Researcher: The surface this nanobody covers is a patch of strands and neighbouring loops on a DUF3850 domain-containing protein from Eubacteriales.

The target sequence is: MLDARIGDIVIMNNKYYVPKEKQGKEFEVVSEPWNLCGTMVVKLEGVRGGYAMDGLDLICRSESEGK

The starting nanobody is: QVQLQESGGGSVQAGGSLRLSCVASGSISSFFAMDWYRQAPGKQRELVAGISNRDVTNYGDFVKGRFTISRDNAKNTVYLQMDSLKPEDTAVYYCAALSFRYGTIDPDYWGHGTQVTVSS

Computed backbone of the complex, before any changes:
Amino acid sequence: MLDARIGDIVIMNNKYYVPKEKQGKEFEVVSEPWNLCGTMVVKLEGVRGGYAMDGLDLICRSESEGK
Amino acid sequence: QVQLQESGGGSVQAGGSLRLSCVASGSISSFFAMDWYRQAPGKQRELVAGISNRDVTNYGDFVKGRFTISRDNAKNTVYLQMDSLKPEDTAVYYCAALSFRYGTIDPDYWGHGTQVTVSS
Repeated sequence: MLDARIGDIVIMNNKYYVPKEKQGKEFEVVSEPWNLCGTMVVKLEGVRGGYAMDGLDLICRSESEGK
Repeated sequence: QVQLQESGGGSVQAGGSLRLSCVASGSISSFFAMDWYRQAPGKQRELVAGISNRDVTNYGDFVKGRFTISRDNAKNTVYLQMDSLKPEDTAVYYCAALSFRYGTIDPDYWGHGTQVTVSS
């Protein structure tokens, strides 16, 4: 399972059917993971609600280097 | 349109117990889950407990076995039994009903909240 971090860039991996306009789209993780009744979710920028983490693949890990 | 009404809040001394109720105006079994959240002043809203339509439960780490969520589908009611209360449990407690759609779990409805105050 993805261990998502704020700032990670992810893509929906089609486990939960991805609407055409979101297919192949990259999303930024904007929250830490939380448990919704046995489902681990994160908040994605521009997506309402919590997205199930097992439906996401990591594209780019957040890098918290000093500016 | 579903309405949620919390009750059972109040003031209690540390070590005491309270039982919160959340009554829905519609069938709670049609949602993915029912949750209790809490928010203390100056803090972010945090999950206390949740129960799915399949009776899968989960609890926030701070609960440590002190609270128990349950539901009664015939009464469209979700309960939170809170035992061994601590002053740190002082917060407004909210009931929420959650839907699962296309990978997304979203609280569709929130109650108005009920105040719990625990004094030492």

Numbering runs sequentially along each chain, without an antibody scheme. How do the two meet?

Modeller: Every structure and outcome here is a computer prediction, with nothing measured. The binder's A33 in CDR1, and V56 and N58 in CDR2, gather around target C37. In CDR3, L98 rests on target L36, F100 on target Y16 and Y102 on target Y17. Binder G103 and I105 pair their backbones with target A52 and G50, and binder D106 forms a salt bridge with target R48.

Researcher: The first candidate has F32Y and N58Q. F32 only grazes target L36, C37 and T39, while N58 lies against C37. Is complex formation favoured or disfavoured?

Modeller: Favoured, in the prediction, and both mutations carry forward. Y32 hydrogen-bonds to the backbone of all three target residues and to the T39 side chain. Q58 still touches target C37 and adds a bond to its backbone. The new hydroxyl and longer amide probably reach polar groups that were out of range, though their contributions cannot be separated.

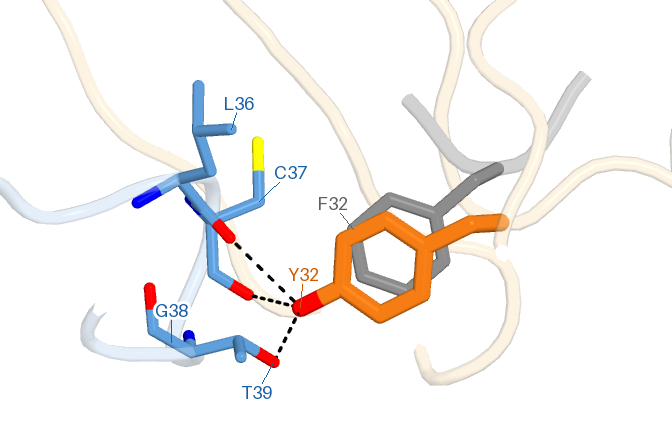
F32Y beside target L36, C37, G38 and T39, with the old side chain gray, the new one orange and target residues blue. Throughout, dashed lines are the polar contacts of just the one model drawn; only those that persist from model to model count as bonds in the text.

Researcher: In the best design so far, F100 sits against target Y16 and A52. What does F100R do to affinity?

Modeller: Predicted affinity falls sharply, so F100 stays. No reliable bound arrangement emerges. An aromatic ring and a methyl group on the target probably suit another ring much better than a flexible, charged arginine.

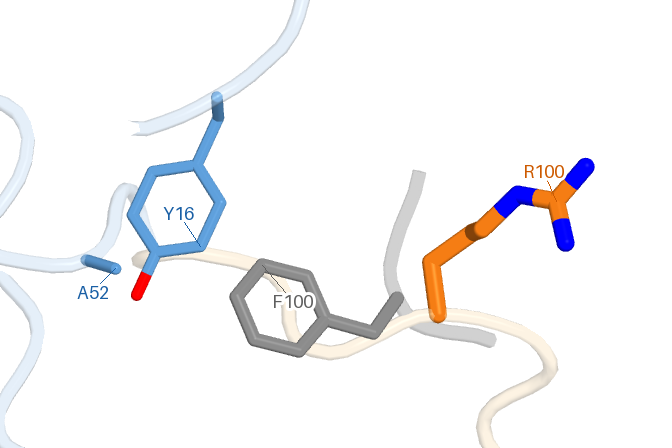
F100R laid onto the earlier design's pose, near target Y16 and A52.

Researcher: Take A33L with L98F. A33 touches target C37, and L98 now just brushes target L36. Is this a stronger or weaker binder than the best design so far?

Modeller: A much weaker one is predicted, and neither mutation is kept. The binder cannot be placed with confidence. Both side chains grow, so crowding is plausible, but either could be responsible.

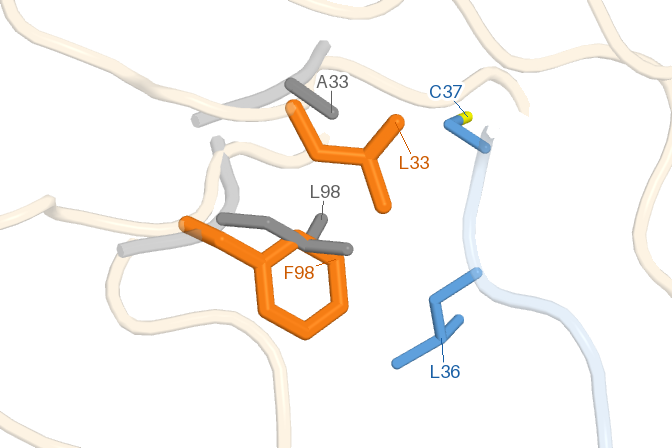
A33L and L98F laid onto the earlier design's pose, near target L36 and C37.

Researcher: V56 leans on target C37, while I105 covers target L36 and T39 and pairs with the G50 backbone. Is V56L with I105N likely to harm binding?

Modeller: Yes, severe harm is predicted, and the pair is dropped. There is no dependable pose to inspect. I suspect polar asparagine is a poor cover for target L36, although the larger leucine at binder position 56 may also matter.

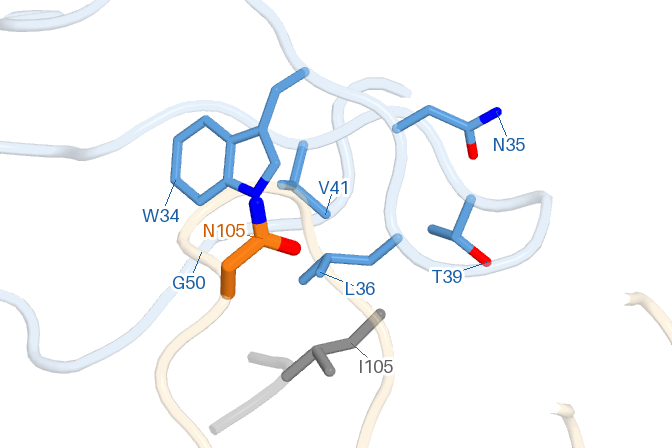
I105N laid onto the earlier design's pose, with target residues including L36, T39, V41 and G50.

Researcher: Another candidate combines Y32F and V56F. Y32 hydrogen-bonds to target L36, C37 and T39, and V56 contacts C37. Is that bad news for binding?

Modeller: Yes, the prediction is bad news, so Y32 and V56 remain. F32 rests on target C37 and T39 without the hydrogen bonds, and F56 touches target C37 and G38. Losing the hydroxyl is a likely cost, though this candidate does not isolate it.

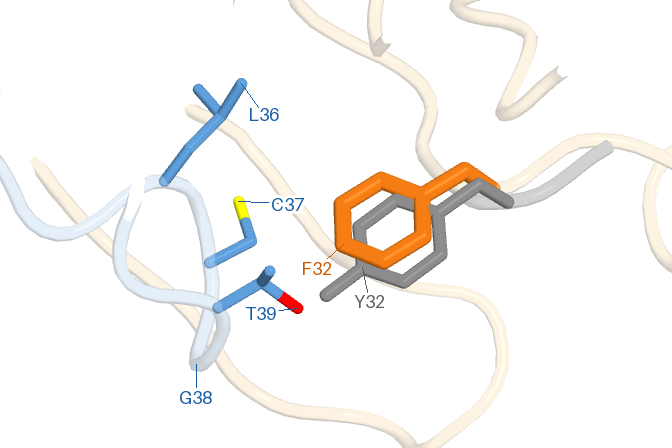
Y32F beside target L36, C37, G38 and T39.

Researcher: T104 in CDR3 lies against target G49. Is T104Q an upgrade?

Modeller: Yes, a predicted upgrade, and it joins the best design so far. Q104 reaches target V47, R48 and Y51 and hydrogen-bonds to the R48 backbone. Binder Y102 also trades target Y17 for V18 and gains a backbone hydrogen bond to target Y51. Glutamine's length probably lets it lie across more surface while its amide finds a partner.

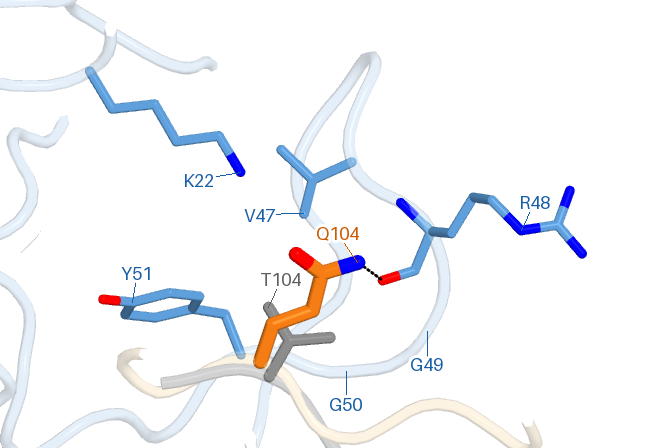
T104Q with target residues including V47, R48, G49 and Y51.

Researcher: Y102 now rests on target V18 and P19. D106 contacts target R48 and G49, with a salt bridge to the former and a hydrogen bond to the latter's backbone. Do Y102G and D106E together favour complex formation?

Modeller: They are predicted to disfavour it and are set aside. G102 keeps the backbone bond to target Y51 but loses the ring's contacts. E106 keeps the salt bridge but leaves target G49. Elsewhere, binder Q104 stops leaning on target R48, and binder Q58 gains target L36. The missing ring or the longer acid could each loosen the fit.

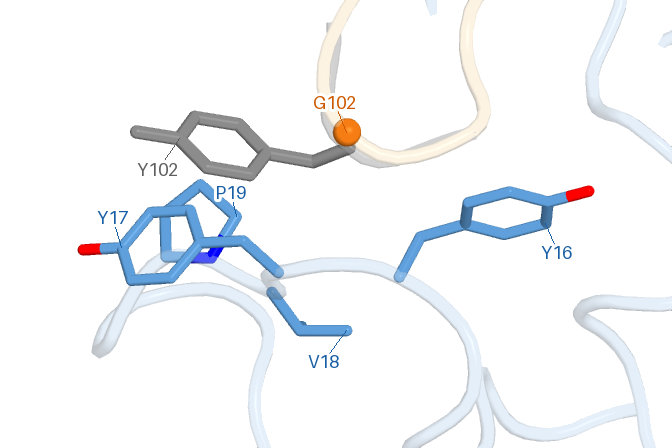
Y102G beside target Y16, Y17, V18 and P19.

Researcher: How is affinity affected by L98S with D106S? L98 skims target L36, and D106 holds target R48 and G49.

Modeller: Computed affinity decreases, so neither is adopted. S98 has no lasting target contact. S106 touches and hydrogen-bonds to target R48, but loses the salt bridge and G49, while binder Y102 loses target V18. Target R48 finds a new salt bridge with binder D108 and a bond to the backbone of binder P107. Apparently these replacements do not cover the combined losses.

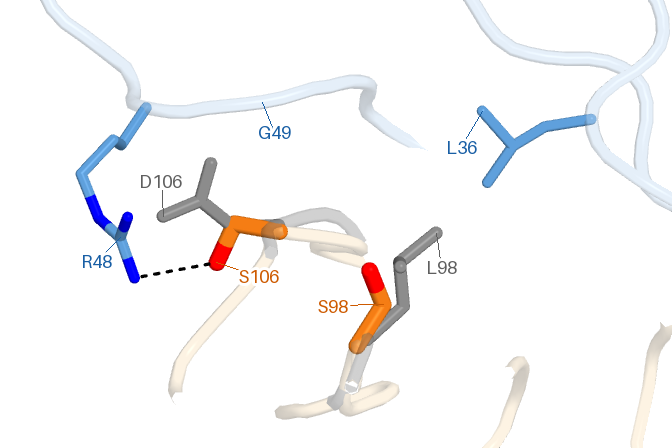
D106S and L98S with target L36, R48 and G49.

Researcher: Consider Y32M with I51N. Y32 both nestles against target L36 and C37 and hydrogen-bonds to them and T39. I51 in CDR2 hardly reaches target C37. Stronger binder or weaker?

Modeller: Far weaker, as modelled, and the candidate is discarded. Its placement is uncertain. Methionine cannot reproduce tyrosine's hydroxyl bonds, and asparagine at a position that usually faces the nanobody core could unsettle CDR2. Either might explain the result.

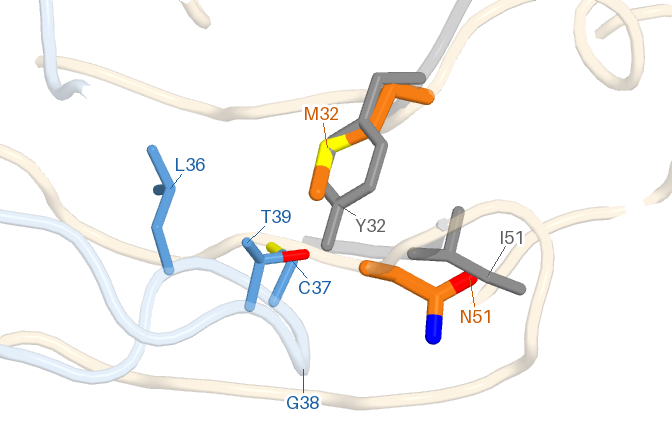
Y32M and I51N with target L36, C37, G38 and T39.

Researcher: Is Y102G alone likely to be harmful? The tyrosine contacts target V18 and P19, and its backbone bonds to target Y51.

Modeller: Yes, it is expected to weaken binding, so Y102 stays. The backbone bond survives, but the contacts with target V18 and P19 go. The ring probably contributes by covering that nonpolar patch, and glycine may also make CDR3 floppier. The earlier loss with this mutation therefore cannot be pinned on its partner, D106E.

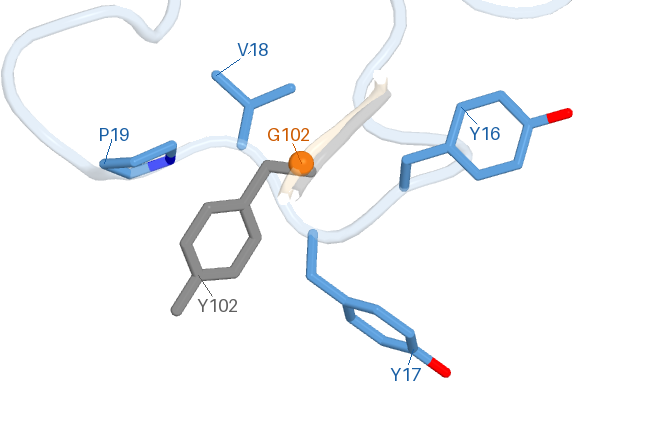
Y102G near target Y16, Y17, V18 and P19.

Researcher: Y32 bonds to target L36, C37 and T39, and I105 lies over L36 and T39 while pairing with target G50. Is Y32R with I105V bad news?

Modeller: Yes, very bad news for predicted binding, and both are rejected. Without a trustworthy pose, the reason is conjecture. Arginine brings charge and a different shape, while valine removes a carbon from the contact with the same stretch of target.

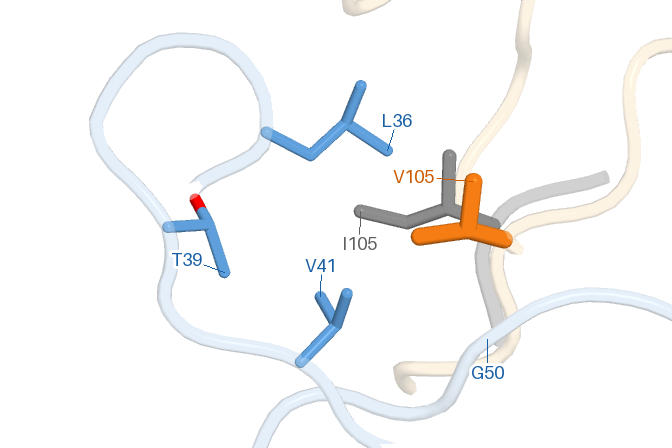
I105V beside target L36, T39, V41 and G50.

Researcher: F100 contacts target Y16 and A52, and G103 pairs backbones with that same alanine. Is F100L with G103D an upgrade?

Modeller: No, a large predicted downgrade, so the best design so far is unchanged. No convincing complex emerges. Leucine offers less flat surface than phenylalanine, and aspartate adds bulk and charge where two backbones approach closely. Either or both could be at fault.

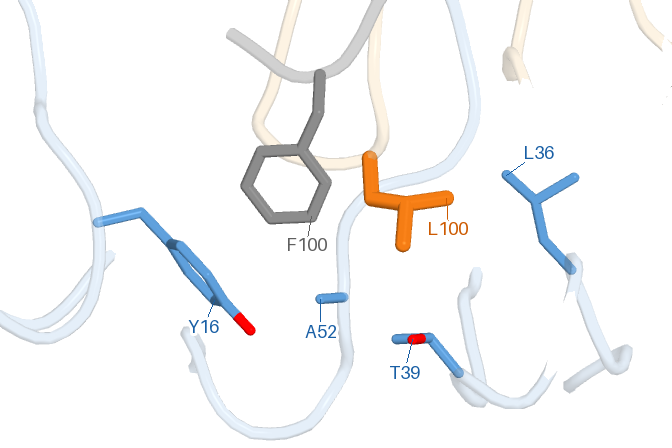
F100L with target Y16, L36, T39 and A52.

Researcher: L98 makes only glancing contact with target L36. Is complex formation favoured or disfavoured by L98M?

Modeller: Disfavoured, in the prediction, and leucine is retained. Binder M98 and Q58 both settle against target L36, so the contacts do not explain the loss. More contact need not mean a better design.

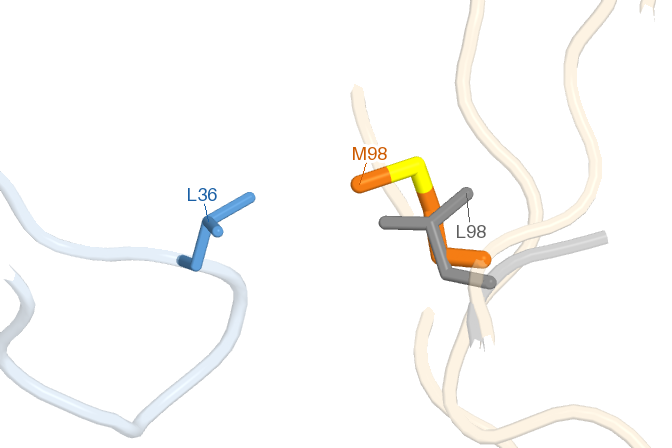
L98M beside target L36.

Researcher: In CDR2, S52 brushes target C37 and V56 sits against it. What is the effect of S52P with V56M on affinity?

Modeller: Modelled affinity decreases, and the pair is left behind. P52 contacts target C37, but M56 finds no steady partner. Binder Y32 no longer rests on target L36, nor binder F100 on target A52. Proline's rigidity or methionine's length may shift how the binder sits.

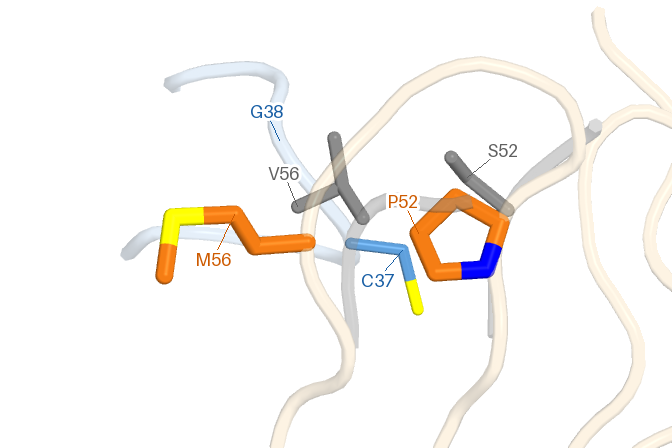
S52P and V56M beside target C37 and G38.

Researcher: And S52N alone, replacing that light touch on target C37: stronger or weaker?

Modeller: Neither; predicted binding is about the same, and S52 stays. N52 hydrogen-bonds to the target C37 backbone, and binder L98 closes onto target L36. However, binder Y32 loses its packing and hydrogen bond with target L36, and binder V56 loses target C37. The gains and losses seem to cancel.

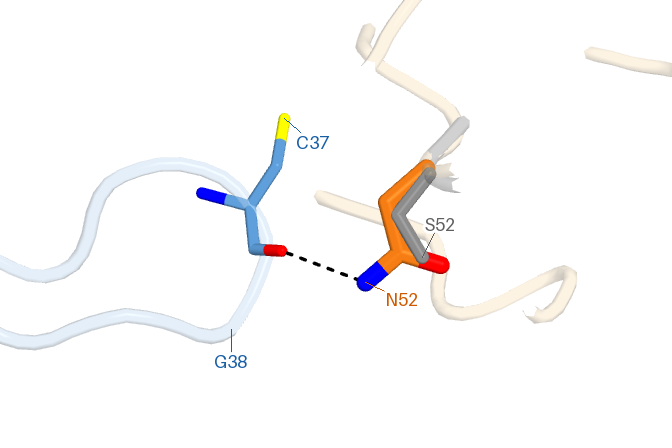
S52N beside target C37 and G38.

Researcher: Is F100W with P107I likely to be harmful? F100 lies on target Y16 and A52, while P107, also in CDR3, has no consistent target contact.

Modeller: No, a large benefit is predicted, and both are kept. W100 touches the same target residues, and I107 still has no steady partner, so the contacts alone do not explain the gain. The broader ring may cover the patch more fully, or replacing proline may let CDR3 settle better. Neither mutation can take sole credit.

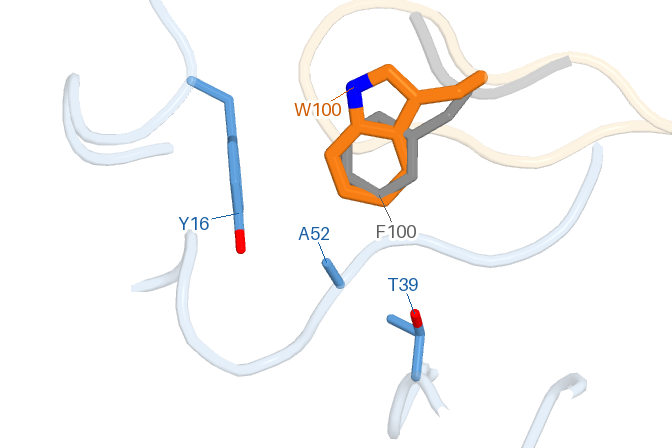
F100W with target Y16, T39 and A52.

Researcher: Which design is best overall?

Modeller: The one carrying F32Y, N58Q, F100W, T104Q and P107I. It is predicted to bind far better than the starting nanobody, with a confidently modelled interface.

Its sequence is: QVQLQESGGGSVQAGGSLRLSCVASGSISSFYAMDWYRQAPGKQRELVAGISNRDVTQYGDFVKGRFTISRDNAKNTVYLQMDSLKPEDTAVYYCAALSWRYGQIDIDYWGHGTQVTVSS

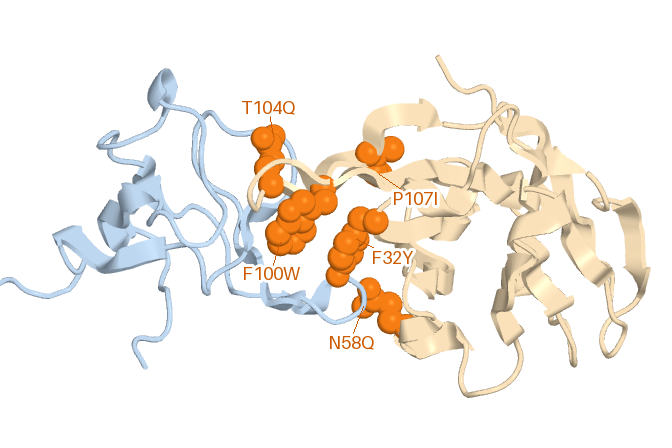
The whole final complex, with the target pale blue, the binder pale orange and side chains that differ from the start as orange spheres.

Researcher: What does this target want from a binder?

Modeller: Along target N35 to T39, the predictions favour side chains that hydrogen-bond to the backbone, here binder Y32 and Q58, with compact A33 and V56 against target C37. In CDR3 they favour aromatic rings: W100, introduced together with I107, on target Y16 and A52, and Y102 on target V18 and P19. Binder G103 and nonpolar I105 pair backbones with the target strand from G50 to A52. The long, polar binder Q104 reaches the backbone of target R48, whose charge is met by binder D106.

The predictions argue against arginine at binder position 100, glycine at 102 and methionine at 98. Less certainly, because those mutations come in pairs, they also discourage removing the hydroxyl at 32, enlarging 33 or 56, putting charge at 103, shrinking 105 or making it polar, and replacing the aspartate at 106.